Nanobody variants against a Uma2 family endonuclease

The target is a Uma2 family endonuclease from Chloroflexota: MTVLEQVYTAEGLWALSHNPENYLRRFELSEGMLIEMSPASFKHGRDALKLGWFITGFVTEHKLGETTAAETGYILFKNLDGKDTVRAPDVGFISAARIPKEGLPEGYFPGAPDFAVEVISPTDQADEVQLKVMQYLKYGTRLIWLVYRKSQTVVVHTPTGSKTFDIDDILDGGDVLPGFKLAVRDIFA

The starting nanobody, numbered sequentially rather than by an antibody scheme, is: EVQLVESGGGLVQPGGSLRLSCAASGFTFSDAPLSWVRQAPGKGLEWIGEIGTNGVTDYNPSLKSLVTISRDNSKNTLYLQMNSLRAEDTATYYCTAMFWDYDGFFEAMYYWGQGTTVTVSS

Structure prediction before any mutation:
């Protein structure tokens, strides 16, 4: 695979993604480097939507903030040298206190989500997933769920560490979604 | 009203160590990613490193063995520890903080301190 060594800003990513030649292509940025995303499988989309449904239901009921679906860009960092980082988690959550007074942004969200869910495909590289987790945590994400359908597990990351939950366990929203509980088996049911 | 004030610069002998401080006010310190940047006389800006809100650091590879960045959110202070200083480390050292400009599309504002000068000489 040939990766062009062109460095992109968040603005450059937006322009690239909205070019008609790229209508069906999806991208993220890691420190200015373009990462092309594969189209989601049916099971990936199902799991992501179900997680979004559970999370959005709780967030809406308790008026905790805003949630987003896949393909929504979050600008984790705008580097002085233009090597920006933009990620698009399968589910994102921004607490109400972080919503700008001006209203919801028209473009990517400026800042890391408080909570990110990533549904992991069998083709995802472990080192790249770990880098993404480290980037989320570095720029302010407080809770991350990595969801693995093949093993029916969820790896939960927080700033203080990580833990693997299996089919018999119950996930907890922690301080980010106080009182939120979700049985792991309910994700895959 | 955002203020970043560097201190701790001065004259130091080669091989010495120095700790720079950056006192911050006018914003929620713990929410901002912070960086150190330097400019040697007659040279361009050189990124030293950054520290995220969770304390994770990234460094310029050429400087990684010589510097350590830390933050104390209880004192609203960013630090740069420099060791084994050389004449080429003579520069004005700046701290920066990144903020989102919600009036712009994908815009960030970088606030800079006034800088503190480090001179490495006999």
């Amino acid at each position: 695979m040939t990766v062009l060594e062109q460095v992109y800003t968040a603005e450059g990513l937006w322009a690239l993604s909205h070019n008609p030649e790229n209508y069906l292509r999806r991208f993220e940025l890691s420190e200015g480097m373009l990462i092309e995303m594969s189209p989601a499988s049916f099971k990936h989309g199902r799991d992501a939507l179900k997680l979004g449904w559970f999370i959005t239901g709780f967030v809406t009921e308790h008026k905790l903030g805003e949630t987003t679906a896949a393909e929504t860009g979050y600008i984790l960092f705008k580097n002085l040298d233009g090597k920006d980082t933009v990620r698009a988690p399968d589910v994102g959550f921004i607490s109400a206190a972080r919503i700008p007074k001006e209203g919801l942004p028209e473009g990517y969200f400026p800042g890391a989500p408080d909570f990110a869910v990533e549904v992991i495909s069998p083709t995802d590289q472990a080192d790249e997933v770990q880098l993404k987790v480290m980037q989320y945590l570095k720029y302010g994400t407080r809770l991350i769920w990595l969801v693995y359908r093949k093993s029916q597990t969820v790896v939960v990351h927080t700033p203080t560490g990580s833990k693997t939950f299996d089919i018999d366990d119950i996930l907890d929203g922690g301080d980010v979604l106080p009182g939120f509980k979700l049985a792991v088996r309910d994700i895959f049911a | 009203e955002v203020q970043l004030v560097e201190s701790g610069g001065g004259l130091v002998q080669p091989g010495g160590s120095l700790r720079l401080s950056c006192a911050a006010s006018g914003f929620t310190f713990s929410d901002a990613p912070l960086s150190w940047v330097r400019q040697a006389p007659g040279k361009g800006l050189e990124w030293i490193g950054e520290i995220g809100t969770n304390g994770v650091t990234d460094y310029n590879p050429s400087l990684k063995s010589l510097v350590t960045i830390s933050r104390d959110n209880s004192k609203n202070t960013l630090y740069l520890q420099m060791n084994s200083l050389r004449a080429e480390d003579t520069a004005t050292y700046y701290c920066t903080a990144m903020f989102w400009d919600y009036d712009g599309f994908f815009e960030a504002m970088y606030y800079w301190g006034q800088g503190t000068t480090v001179t490495v000489s006999s």

All structures here are computed rather than measured, as is every verdict on whether a mutation strengthens, weakens or maintains binding.

1. Q: The starting design is the parent until a variant outranks it. Its Gly52, in CDR2, grazes target Lys138. What does p.Gly52Trp do? A: The variant is predicted to bind worse and is set aside. It cannot be placed reliably on the target, perhaps because an indole needs more room than glycine leaves.

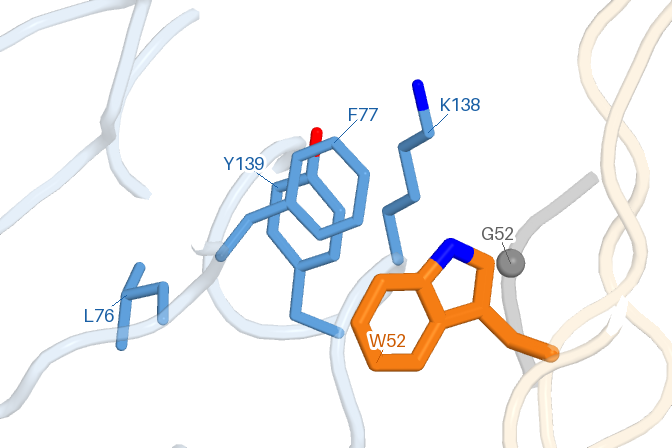
The p.Gly52Trp site with target Phe77, Lys138 and Tyr139, showing the old residue in gray, the new in orange and the target in blue. In every panel, a dashed line is a polar contact in that particular model; a bond that most other predictions lack is treated as absent in the text.

2. Q: Binder Val56 rests against target Lys138, while in CDR3, Asp103 lies near the like-charged target Glu102 and Ala108 touches target Lys78. How does p.Val56Glu + p.Asp103Tyr + p.Ala108Trp fare? A: The calculation strongly disfavors it, and the parent stays. Tryptophan may crowd target Lys78, but there is no dependable structure and the mutations' effects cannot be separated.

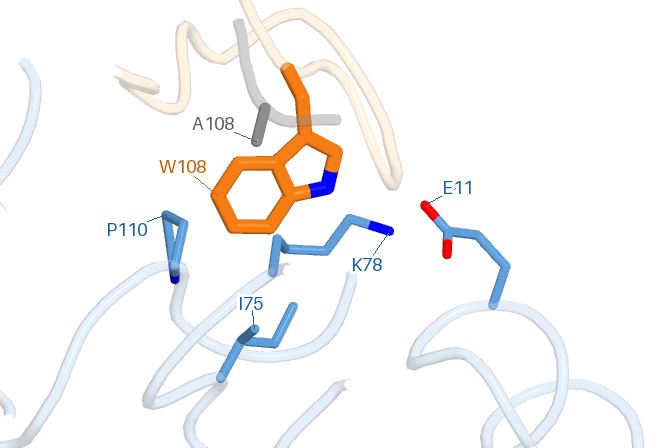
The p.Ala108Trp site with target Glu11, Ile75, Lys78 and Pro110.

3. Q: Tyr110 in CDR3 hydrogen-bonds to the backbone of target Lys78 and Leu80 and leans on that leucine. What follows from p.Tyr110Ile? A: It is predicted to be strongly deleterious and is dropped. The binding mode becomes uncertain, plausibly because isoleucine has neither tyrosine's reach nor its hydroxyl.

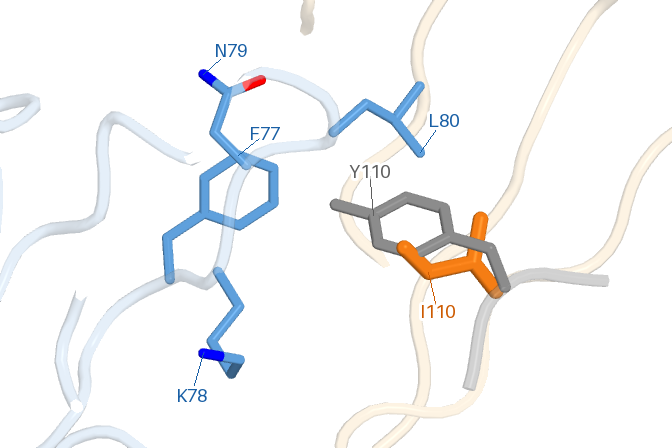
The p.Tyr110Ile site beside target Phe77, Lys78, Asn79 and Leu80.

4. Q: Phe106 in CDR3 contacts target Glu11, Trp14, Ile75, Gly107 and Tyr108, and its backbone hydrogen-bonds to target Lys78. Binder Glu107 brushes that lysine, and binder Tyr110 holds the same loop. What about p.Phe106Leu + p.Glu107Tyr + p.Tyr110His? A: Predicted binding is far worse than the parent's. No trustworthy complex emerges; histidine may be too short to replace tyrosine, though the other mutations could contribute.

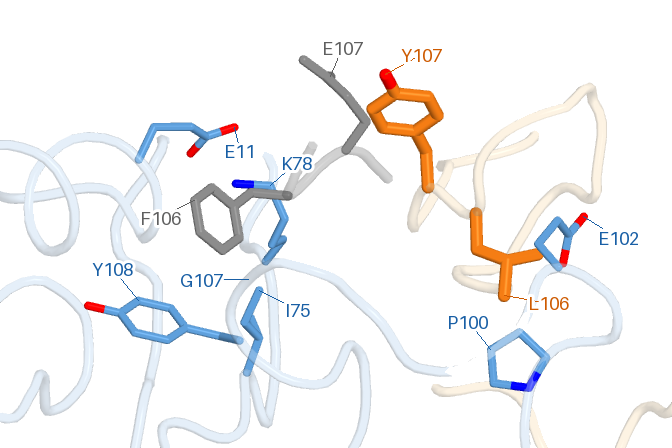
The p.Phe106Leu + p.Glu107Tyr sites, overlaid on the parent's pose, near target Glu11, Ile75, Lys78 and Tyr108.

5. Q: Binder Tyr110 lies against target Leu80 and bonds to the backbone there. How does p.Tyr110Lys compare with the parent? A: It is heavily disfavored and is not kept. Its contacts are unresolved, but the result suggests that a flexible, charged hydrogen-bond donor cannot stand in for a rigid phenol.

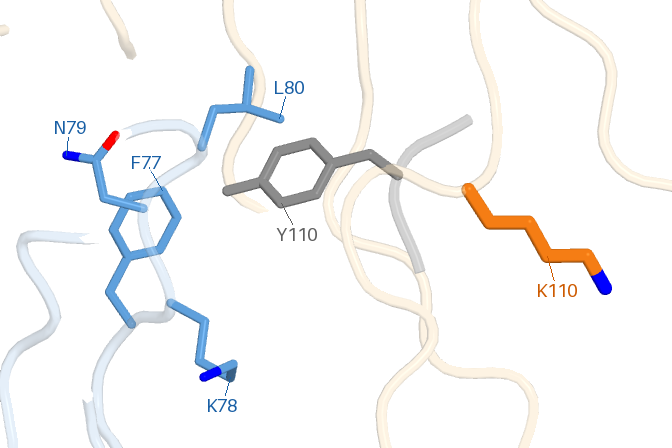
The p.Tyr110Lys site, overlaid on the parent's pose, with target Phe77 through Leu80.

6. Q: Binder Ala108 touches target Lys78. What is the effect of p.Ala108Glu? A: It is predicted to be about neutral, so the parent stays. Glutamate still touches Lys78, without a salt bridge, and approaches the like-charged target Glu11. Elsewhere, binder Tyr102 and Phe106 gain contacts while binder Glu50, Val56 and Trp100 lose some, so the changes may cancel.

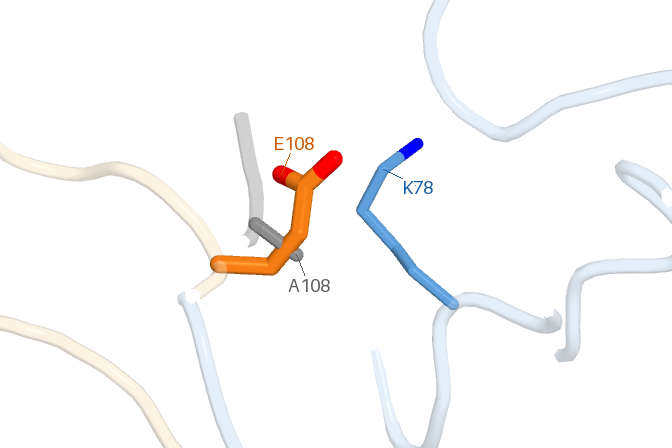
The p.Ala108Glu site next to target Lys78.

7. Q: Binder Phe106 covers the patch around target Trp14 and Ile75, while binder Ala108 and Tyr110 meet the target's Lys78 loop. What does p.Phe106Gln + p.Ala108Val + p.Tyr110Arg do? A: It is predicted to bind far worse and is discarded. No clear interface is modelled. Losing Tyr110 could be enough, judging from the single mutations there.

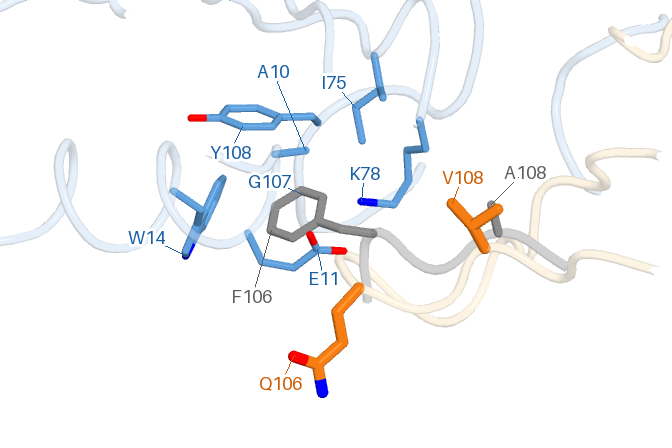
The p.Phe106Gln + p.Ala108Val sites with target Glu11, Trp14, Ile75 and Lys78.

8. Q: Asn54 in CDR2 sits against target Leu137 and Lys138. How does p.Asn54Leu fare? A: The calculation disfavors it, and asparagine stays. The variant's placement is uncertain, but this spot may suit a small polar amide better than a branched hydrocarbon.

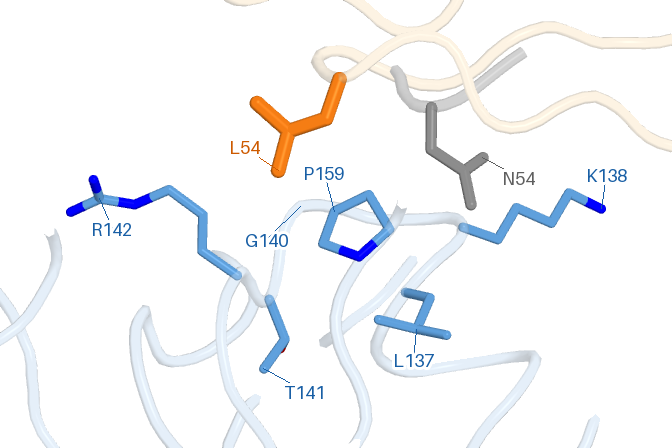
The p.Asn54Leu site with target Leu137, Lys138, Thr141 and Pro159.

9. Q: Binder Val56 contacts target Lys138, binder Glu107 skims target Lys78, and binder Tyr110 bonds to that lysine's backbone. What comes of p.Val56Ile + p.Glu107Ile + p.Tyr110Glu? A: The combination is predicted to be strongly deleterious, leaving the parent in place. With no reliable complex to inspect, the loss of Tyr110 is again the likeliest cause.

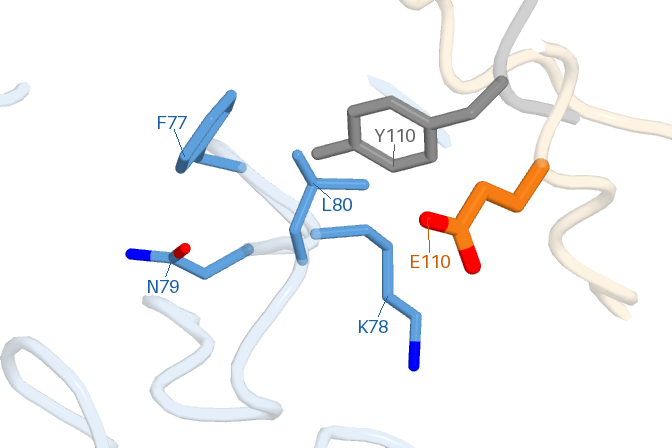
The p.Tyr110Glu site alongside target Phe77 through Leu80.

10. Q: Thr53 in CDR2 pairs backbone to backbone with target Lys138, and its hydroxyl bonds to the backbone of target Lys138 and Gly140. What does p.Thr53Val do? A: It is predicted to be beneficial, and this variant becomes the parent. Valine keeps the backbone pairing and gives up the hydroxyl's bonds. Its similar branched shape probably preserves the fit, but the contacts do not explain the gain.

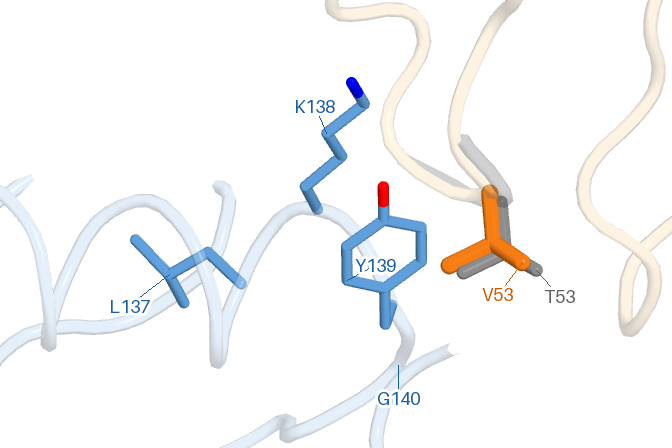
The p.Thr53Val site with target Leu137, Lys138, Tyr139 and Gly140.

11. Q: Binder Gly52 and Val56 now both graze target Lys138. Trp100 in CDR3 contacts target Ile75, Phe77, Lys78, Pro110 and Gly111, and hydrogen-bonds to that proline's backbone. What about p.Gly52Gln + p.Val56Trp + p.Trp100Val? A: The variant is predicted to bind far worse and is dropped. Its position is unresolved; valine probably cannot fill the indole's space, and added bulk in CDR2 may also hurt.

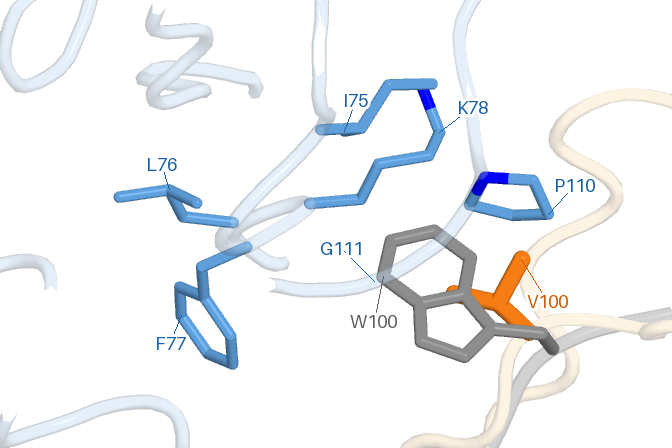
The p.Trp100Val site, overlaid on the parent's pose, with target Ile75, Phe77, Lys78 and Pro110.

12. Q: Pro33 in CDR1 rests on target Phe77 and Tyr139, binder Gly52 brushes target Lys138, and binder Ala108 meets target Lys78. How does p.Pro33Leu + p.Gly52Glu + p.Ala108Gln fare? A: It is strongly disfavored by the calculation, so the parent stands. No credible arrangement is found. Crowding at position 52 would fit the other variants there, although this one does not isolate it.

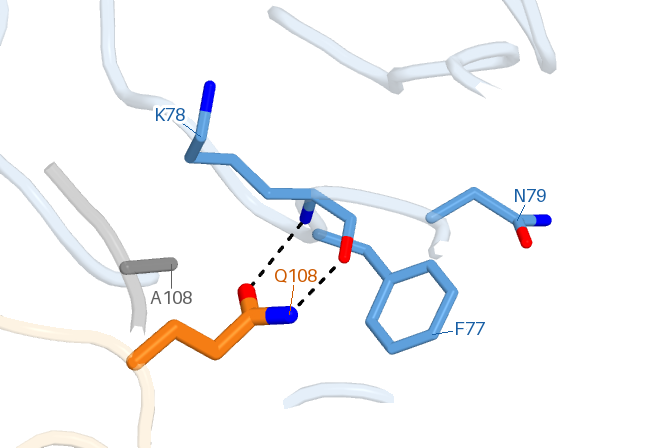
The p.Ala108Gln site near target Phe77, Lys78 and Asn79.

13. Q: Gly55 in CDR2 has no consistent target contact. In CDR3, Met98 touches target Phe77, and Phe106 covers the patch around target Trp14. What follows from p.Gly55Asp + p.Met98Phe + p.Phe106Gly? A: This variant is predicted to bind far better and becomes the parent. Asp55 still lacks a steady partner, Phe98 lies against target Phe77 and Lys78, and Gly106 only skims target Pro100 and Pro110. Binder Tyr102 gains contact with target Arg98 and a backbone bond to target Lys101. Binder Val53 reaches target Gly140, while binder Glu50 leaves target Phe77. Aromatic packing and a CDR3 freed to resettle by glycine may both help, but no mutation can be credited alone.

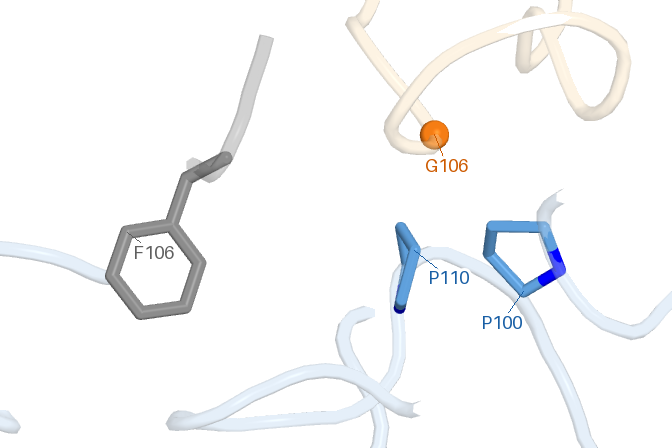
The p.Phe106Gly site, with the earlier binder overlaid on the variant's pose, near target Pro100 and Pro110.

14. Q: Binder Pro33 now touches target Tyr139, binder Val56 meets target Met134 and Lys138, and Phe105 in CDR3 lies against target Glu102. What does p.Pro33Met + p.Val56Ile + p.Phe105Asp do? A: The calculation favors it, and all three mutations carry forward. Met33 spans target Phe77, Lys138 and Tyr139, and Ile56 contacts target Leu137 and Lys138. Asp105 stays against target Glu102 despite their like charges. Binder Asn54 gains a hydrogen bond to the target's Thr141 backbone, while binder Glu50 loses one to target Tyr139. Fuller hydrophobic packing may outweigh these costs.

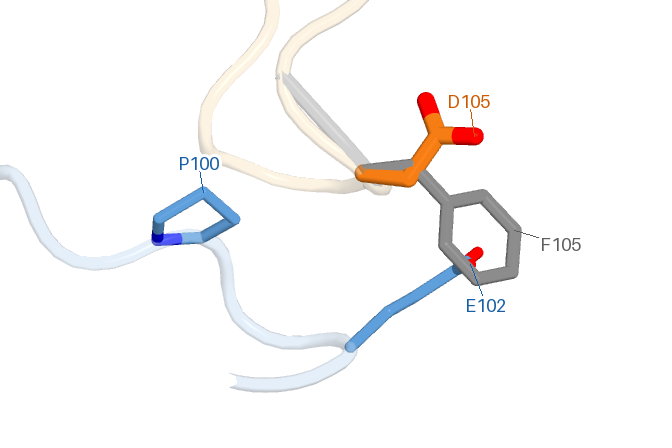
The p.Phe105Asp site with target Pro100 and Glu102.

15. Q: Binder Trp100 nestles among target Ile75, Lys78, Pro110 and Gly111. Binder Tyr102 contacts target Pro100 and Phe109 and hydrogen-bonds with target Arg98, Lys101 and Pro110. Binder Gly104 pairs with the backbone of target Lys101 and Glu102. How does p.Trp100Phe + p.Tyr102Ser + p.Gly104Gln fare? A: It is predicted to be strongly deleterious, and the parent stays. The complex is poorly defined. Smaller side chains at 100 and 102 probably sacrifice packing, and glutamine may distort the loop.

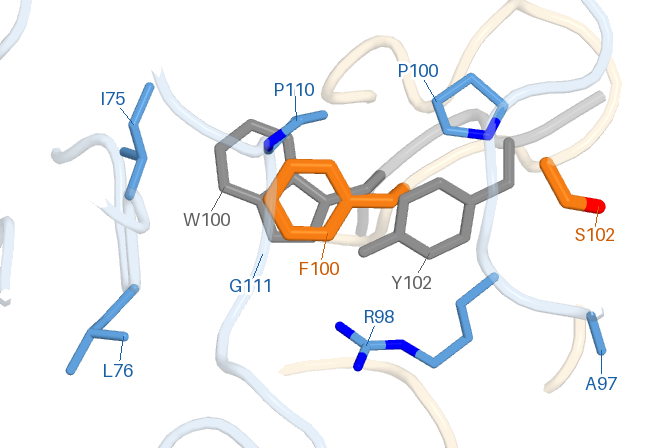
The p.Trp100Phe + p.Tyr102Ser sites, overlaid on the parent's pose, with target Ile75, Arg98, Pro100 and Pro110.

The best design overall is variant 14, predicted to bind far better than the start. It carries p.Pro33Met + p.Thr53Val + p.Gly55Asp + p.Val56Ile + p.Met98Phe + p.Phe105Asp + p.Phe106Gly, giving: EVQLVESGGGLVQPGGSLRLSCAASGFTFSDAMLSWVRQAPGKGLEWIGEIGVNDITDYNPSLKSLVTISRDNSKNTLYLQMNSLRAEDTATYYCTAFFWDYDGDGEAMYYWGQGTTVTVSS

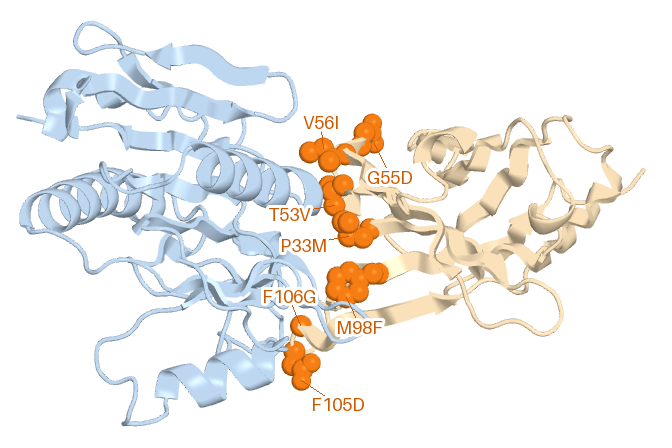
The whole final complex, with the target pale blue, the binder pale orange and side chains that differ from the start as orange spheres.

Against this target, the predictions favor aromatic anchors in CDR3: Phe98 and Trp100 around target Lys78, Tyr102 by target Arg98 and Pro110, and Tyr110 against target Leu80. The evidence is most direct for Tyr110. Not every ring is needed, since the best design has aspartate at binder position 105 and glycine at 106.

Around target Lys138, the favored binder combines salt bridges from Glu50 and Asp58 with hydrophobic Met33, Val53 and Ile56, plus a polar Asn54 that bonds to the target backbone. Of the retained mutations, only p.Thr53Val is assessed alone.

The predictions argue against replacing binder Tyr110, enlarging Gly52 or putting leucine at 54. Shrinking binder Trp100 or Tyr102, or replacing Gly104, also appears disfavored, though that rests on combined mutations.